# A nanobody against a Brevibacillus helix-turn-helix protein

The target is a helix-turn-helix conjugative transposon-like domain-containing protein from Brevibacillus, or possibly one domain of it.

Target sequence: MKLLPLVTRAQGNDDNALIEIFKMFEPKIQKSLRVIKRHDMKEDYKQEVYLRIIKAVRKYDLENVPDFIQYITSKK

Starting nanobody, numbered sequentially along the chain: QVQLVESGGGLVQPGGRLRLSCAASGFTSGTYIVQWYRQSPGTERELVAAITHSGRSVDYGDSVKGRFTISRDNAKTTVYLEMNSLKPEDTATYYCSAIVGLRDYWGRGTQVTVSS

Predicted starting complex, target first:
């Protein structure tokens, strides 16, 4: 599944597109969670990443496609 | 079974205030993100605000930032949207949505009308 068509759909009224984007990032999220020992901190980190994805989808300028993945995965 | 019920909508004058509630039930195993969306007839749904389960992280749509505040009371399993300085363009049906794991759930919405 390509990321950009999903982002475009999620910016509209397609609820499933956002969930598919979360699924695309799930392997990277799980890899990052391995260093966090407390369960409540794991959930907090995962939800923070989901919130970053939601924010990125809403604010994404399609003309700046190469930056989307960096924006979602960056701590900045 | 997961259920979300919005309340607190109504008719209010410009500059007024409202507090919306999103009461959640059936989340037996879970932590969840809650989002508020709004939609006017003929437009796409717009993200208004979002909050993590812990309440530590929030986000707001640009059009409401500084005027709306999202919060949650996990003891009551309820998320709130405090709406201040309301404008006619805030008129919409407001929906809450919860994301649990990789599933989303939606309430039926509550109407907010800002008119003199």

All structures and binding changes described here are a model's predictions rather than measurements.

## The CDR3 and CDR1 loops

For the nanobody replacement V100Y, the model predicts essentially unaltered binding. Neither valine nor tyrosine makes a steady contact from this CDR3 position, so the larger ring appears to have nothing to engage. The starting design remains the parent, the best design so far on which each mutant is built.

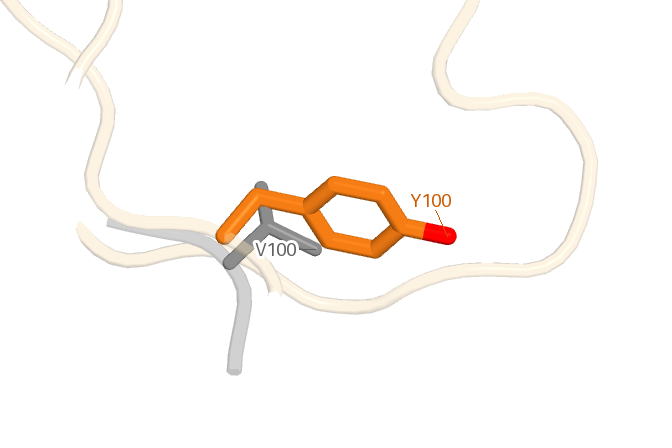
V100Y, with the old side chain gray and the new one orange; target residues, blue in the close-ups, are too distant to be drawn here. The close-ups each come from a single predicted structure, whose polar contacts are dashed; the text follows the consensus of the predictions, so the two can differ.

In the Y32S mutant, predicted recognition of the target is intact. Tyrosine and serine alike only graze target Gln47, which suggests that this CDR1 ring contributes little. A hydrogen bond from binder Ser54 to target Asp44 disappears without evident cost, and the parent is kept.

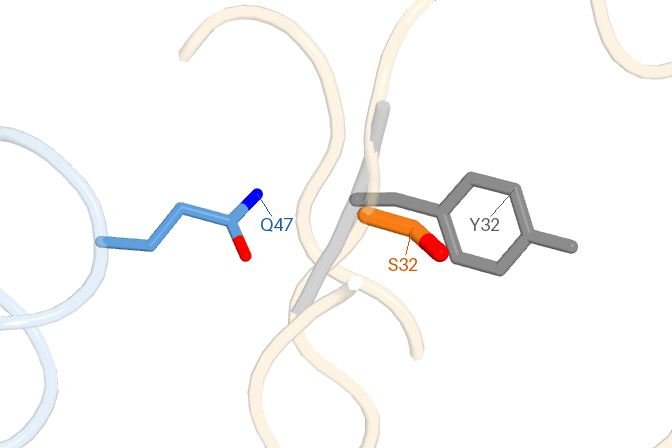
Y32S beside target Gln47.

As a variant of the parent, L102I is expected to be a weaker binder. Leu102 in CDR3 rests against target Phe22 and Lys23, whereas the mutant cannot be placed reliably on the target. Isoleucine branches closer to the backbone and may fit less well, but there are no new contacts to confirm this. Leucine stays.

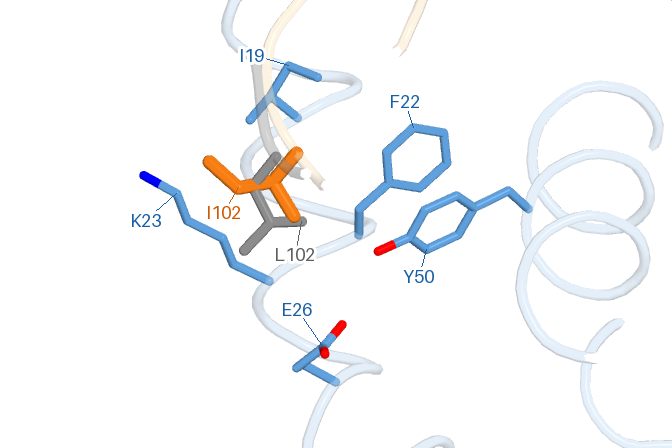
L102I laid onto the parent's pose, with target Ile19, Phe22, Lys23, Glu26 and Tyr50.

## The surfaces around target Gln47 and Phe22

The T52N+H53R mutant's modelled grip is far looser than the parent's. In the parent's CDR2, Thr52 lies against target Gln47, and the backbone of His53 forms a hydrogen bond to the same residue. The mutant has no dependable binding geometry, so contacts cannot explain the loss or assign it to either replacement. The pair is set aside.

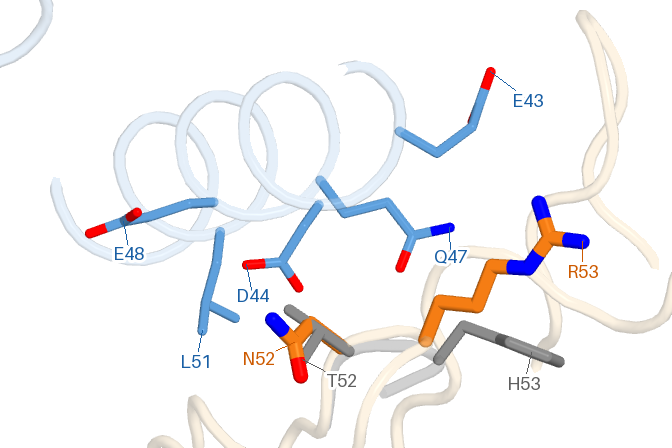
T52N+H53R laid onto the parent's pose, with target Glu43, Asp44, Gln47, Glu48 and Leu51.

The model's result for L102F+R103H is about the same binding as before. Phe102 keeps leucine's contacts with target Phe22 and Lys23 and also reaches Ile19 and Glu26, while binder position 103 only brushes Ile19 with either side chain. Binder Asp104 loses its own contact with Ile19. The patch seems to accept an aromatic ring, but the pair brings no net gain and is not retained.

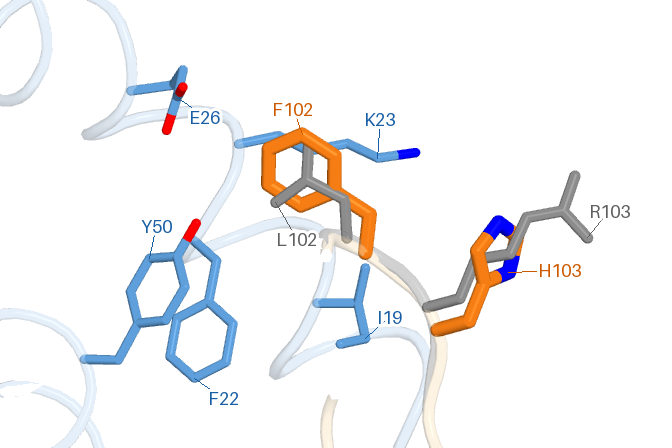
L102F+R103H with target Ile19, Phe22, Lys23, Glu26 and Tyr50.

In the T31N+V58T mutant, computed recognition is poorer. Thr31 in CDR1 forms hydrogen bonds to target Glu43 and Gln47, whereas Asn31 offers only a backbone bond to Gln47. Binder position 58 stays at the fringe of target Leu51, and binder Leu102 slips off target Phe22. These losses may explain the decline, though the two replacements are not separated. The parent stands.

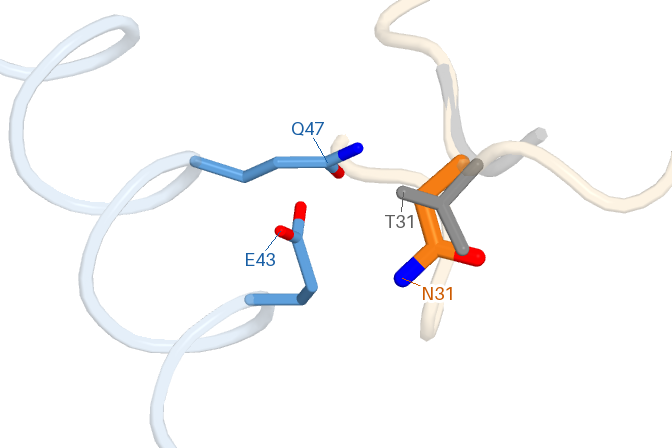
T31N with target Glu43 and Gln47.

Relative to the parent, H53K+G101L is predicted to be a weaker binder. His53 holds target Gln47 through its backbone, and Gly101 lies just within reach of target Tyr50. A leucine in place of glycine could crowd or stiffen CDR3, but the mutant's placement is too uncertain to show a cause. Neither replacement is kept.

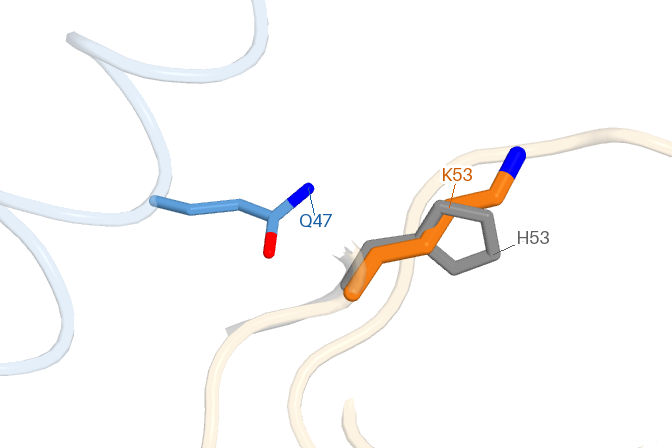
H53K beside target Gln47.

The predicted grip of T52N+H53R+V58T is far looser than the parent's. The model finds no convincing arrangement to replace the one in which Thr52 and His53 meet target Gln47. Adding threonine at position 58, where valine only skims target Leu51, does not rescue the CDR2 pair, and the starting design is still the parent.

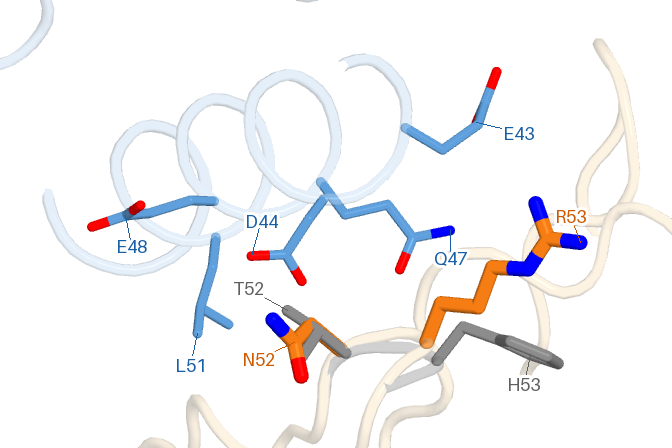
T52N+H53R from the triple mutant, laid onto the parent's pose, with target Glu43, Asp44, Gln47, Glu48 and Leu51.

## The helix bearing target Asp15 and Ile19

For T31N+V58T+D104F, the model predicts improved binding. Binder Asp104 touches target Ile19 but holds its negative charge close to that of target Asp15. Phe104 is uncharged and spreads across target Asp15, Leu18 and Ile19, and binder Leu102 now reaches Ile19 too. Asn31 leans on target Glu43 without threonine's hydrogen bonds, and Thr58 remains marginal.

Because T31N+V58T alone fares worse than the same parent, the gain can be traced to D104F. It probably comes from exchanging charge repulsion for nonpolar contact. All three replacements pass into the new parent.

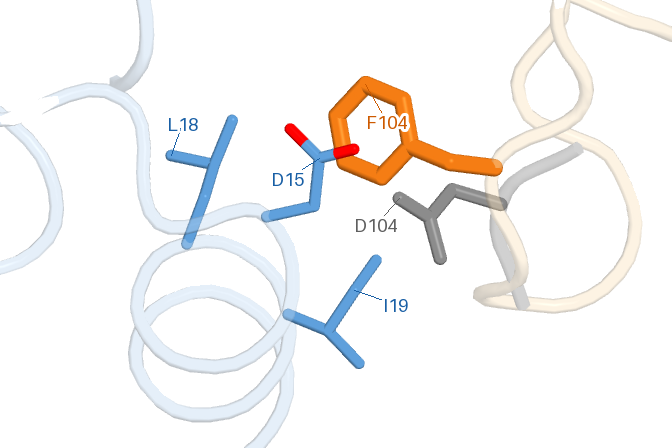
D104F with target Asp15, Leu18 and Ile19.

In the H53S+R56G+F104D mutant, predicted recognition is far poorer. No trustworthy complex emerges, so any explanation rests on the parent, where His53 bonds through its backbone to target Gln47 and Arg56 only grazes target Met41 and Asp44. Giving up the Phe104 contacts and returning an acid to the vicinity of target Asp15 is a plausible cause, but the CDR2 replacements may share the blame. The parent is unchanged.

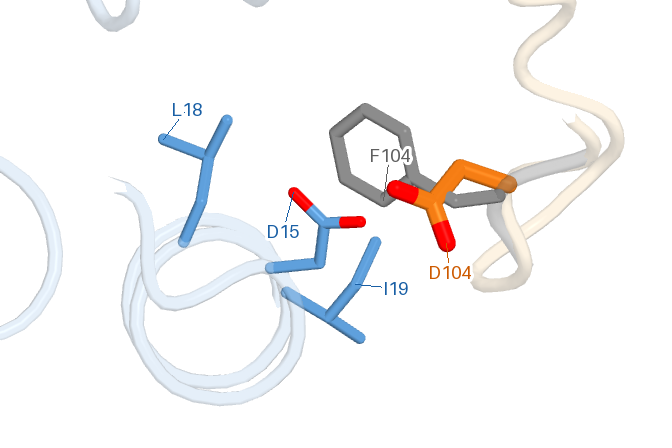
F104D laid onto the parent's pose, with target Asp15, Leu18 and Ile19.

F104L is computed to be about as effective a binder as the parent. Leucine still meets target Asp15 but no longer covers Leu18 or Ile19, and binder Leu102 also lets go of Ile19. That this costs so little suggests that removing the acid matters more than the reach of the ring. Phe104 is retained.

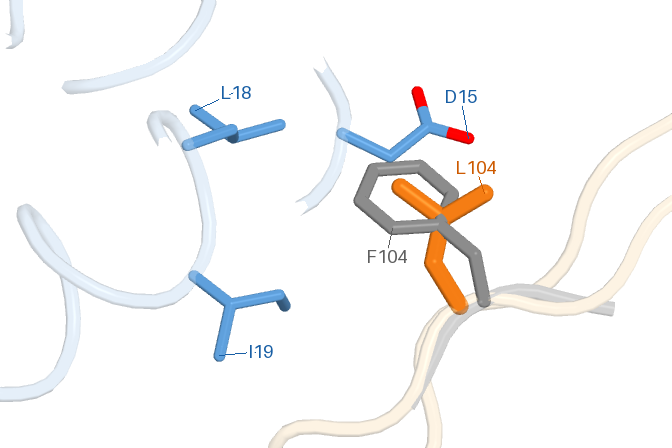
F104L with target Asp15, Leu18 and Ile19.

## The patches at target Leu51 and Asp15

The S57Y mutant's modelled grip is tighter than before. Ser57 in CDR2 scarcely reaches target Glu48 and Leu51, whereas tyrosine settles against both, and binder Ala50 gains a contact with Leu51. The ring probably covers nonpolar surface, on the leucine and the stem of the glutamate, that serine is too small to bury. S57Y joins the parent.

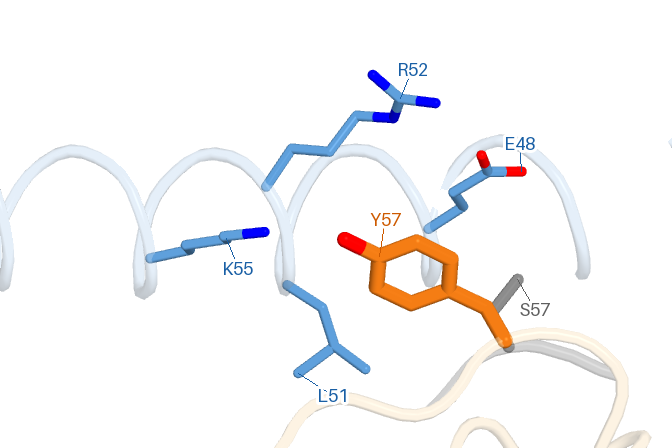
S57Y with target Glu48, Leu51, Arg52 and Lys55.

The prediction for F104I is essentially unaltered binding. Isoleucine keeps the contacts with target Asp15 and Ile19 but not Leu18. Elsewhere, binder Gln35 comes against target Leu51, and binder Asp59 loses its salt bridge to target Arg58. Like F104L, this suggests that position 104 accepts hydrophobic side chains of several shapes. The parent keeps phenylalanine.

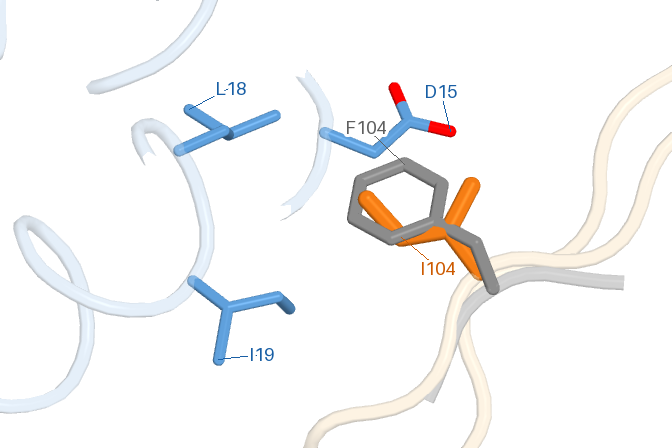
F104I with target Asp15, Leu18 and Ile19.

## CDR2 along the helix bearing target Asp44

With T52N+H53R made on the present parent, predicted recognition is better. Asn52 trades threonine's contact with target Gln47 for hydrogen bonds to the backbone and side chain of target Asp44. Arg53 keeps the backbone bond to Gln47, lies along target Glu43, Asp44 and Gln47, and bonds to the backbone of target Asp40. Hydrogen bond donors and a positive charge plausibly suit this acidic stretch.

Nearby, binder Asn31 gains a hydrogen bond to target Gln47, binder Ser54 adds a backbone bond to target Asp44, and binder Tyr57 extends to target Arg52. The same pair is strongly unfavorable in the starting design, so its benefit appears to depend on one or more of the replacements adopted since. Both are carried forward.

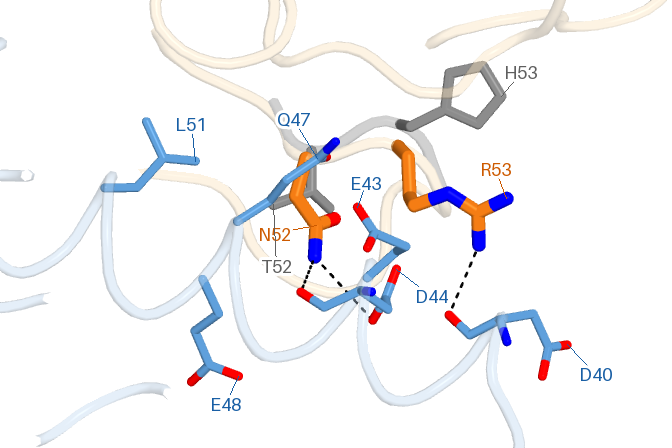
T52N+H53R with target Asp40, Glu43, Asp44, Gln47, Glu48 and Leu51.

As a variant of this new parent, Y57N is expected to be a far weaker binder. Tyrosine spans target Glu48, Leu51 and Arg52, while asparagine reaches only Leu51. Binder Ala50 also leaves Leu51, and the hydrogen bonds from Asn31 to target Gln47 and from Asn52 to the target Asp44 backbone are lost. A new salt bridge from Arg53 to Asp44 and a contact between binder Ile99 and target Phe22 do not compensate. The ring seems to support its neighbors as well as cover the helix, and it stays.

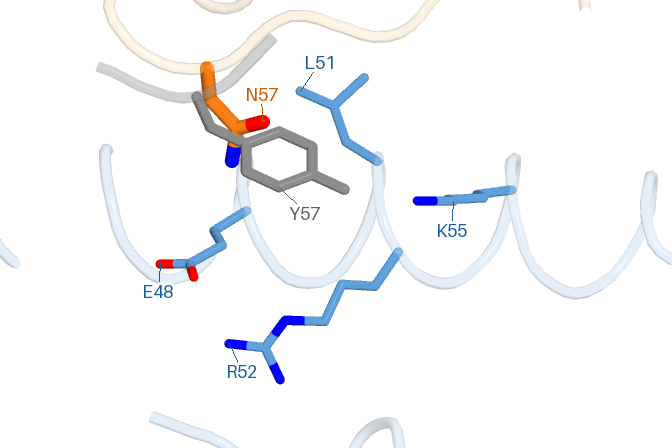
Y57N with target Glu48, Leu51, Arg52 and Lys55.

## CDR1 opposite target Gln47 and Ile54

The Q35P mutant's computed grip is far looser than the parent's. Gln35 makes only glancing contact with target Leu51 and Ile54, and proline makes no steady contact, a difference too small to explain the outcome. Proline may instead distort the strand, since it restricts the backbone and lacks an amide hydrogen. In keeping with this, binder Ala50 leaves Leu51 and Asn52 loses its bond to the target Asp44 backbone, although Arg53 gains a salt bridge to Asp44. Glutamine is kept.

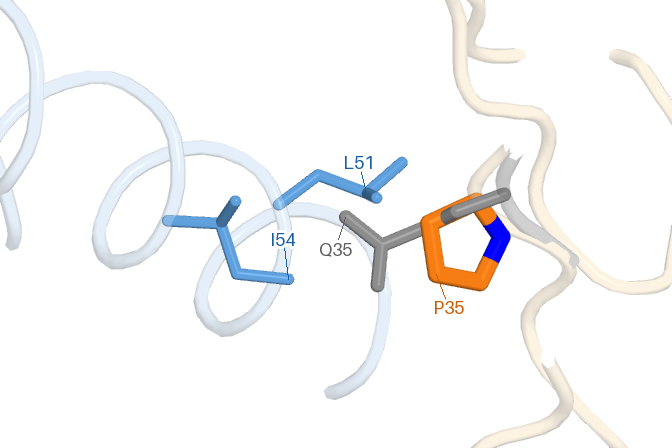
Q35P with target Leu51 and Ile54.

For N31Y+Q35Y, the model predicts greatly impaired binding. Asn31 rests on target Glu43 and bonds to Gln47, whereas Tyr31 hardly meets Gln47. Tyr35 does lie against target Leu51 and Ile54, and binder Ile99 reaches target Phe22. However, binder Asn52 loses its bond to the target Asp44 backbone, and Arg53 no longer fits closely along Asp44 and Gln47. Added bulk at either position may displace CDR2, and neither replacement is retained.

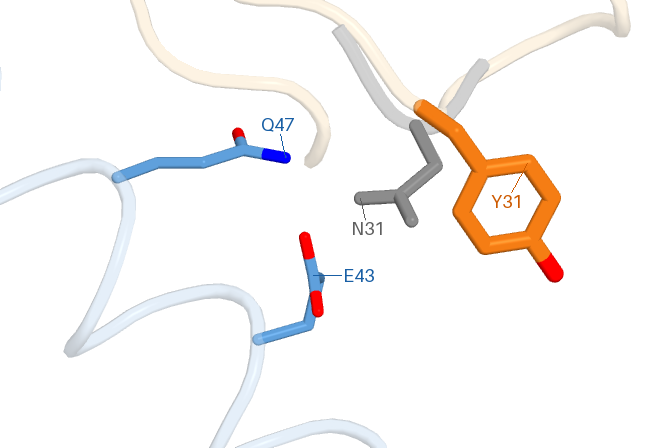
N31Y with target Glu43 and Gln47.

## The interface as a whole

The best design is T31N+T52N+H53R+S57Y+V58T+D104F. It is predicted to bind far better than the starting nanobody, and its interface is modelled with confidence.

Final sequence: QVQLVESGGGLVQPGGRLRLSCAASGFTSGNYIVQWYRQSPGTERELVAAINRSGRYTDYGDSVKGRFTISRDNAKTTVYLEMNSLKPEDTATYYCSAIVGLRFYWGRGTQVTVSS

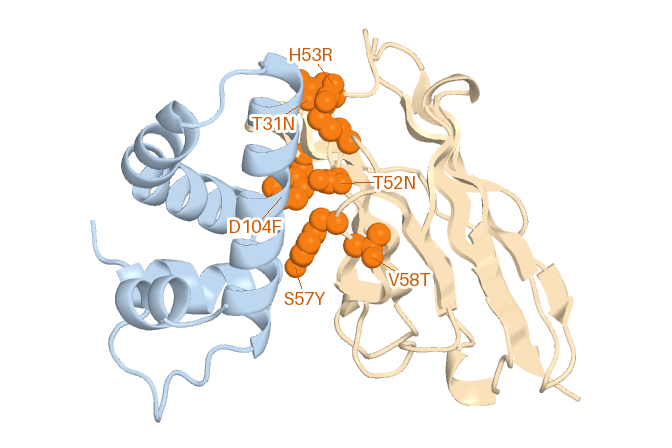
The final complex, with the target pale blue, the binder pale orange and the side chains that differ from the start as orange spheres.

The predictions favor a hydrophobic side chain at binder position 104, facing target Asp15, Leu18 and Ile19, where phenylalanine, leucine and isoleucine serve about equally. They favor tyrosine at 57 across target Glu48, Leu51 and Arg52, and leucine at 102 near target Phe22, with phenylalanine apparently tolerated. Once the other replacements are present, they also favor Asn52 and Arg53 together as polar partners for the acidic stretch around target Asp44.

Complementary charges border these contacts in the final model, although their individual contributions are untested. Binder Arg45 pairs with target Asp15, Arg56 with target Asp44 and Glu48, Asp59 with target Lys55 and Arg58, and Asp62 with target Lys59.

On the binder, the predictions argue against aspartate at 104, a small polar residue at 57, isoleucine at 102, proline at 35, and tyrosines at 31 and 35 together.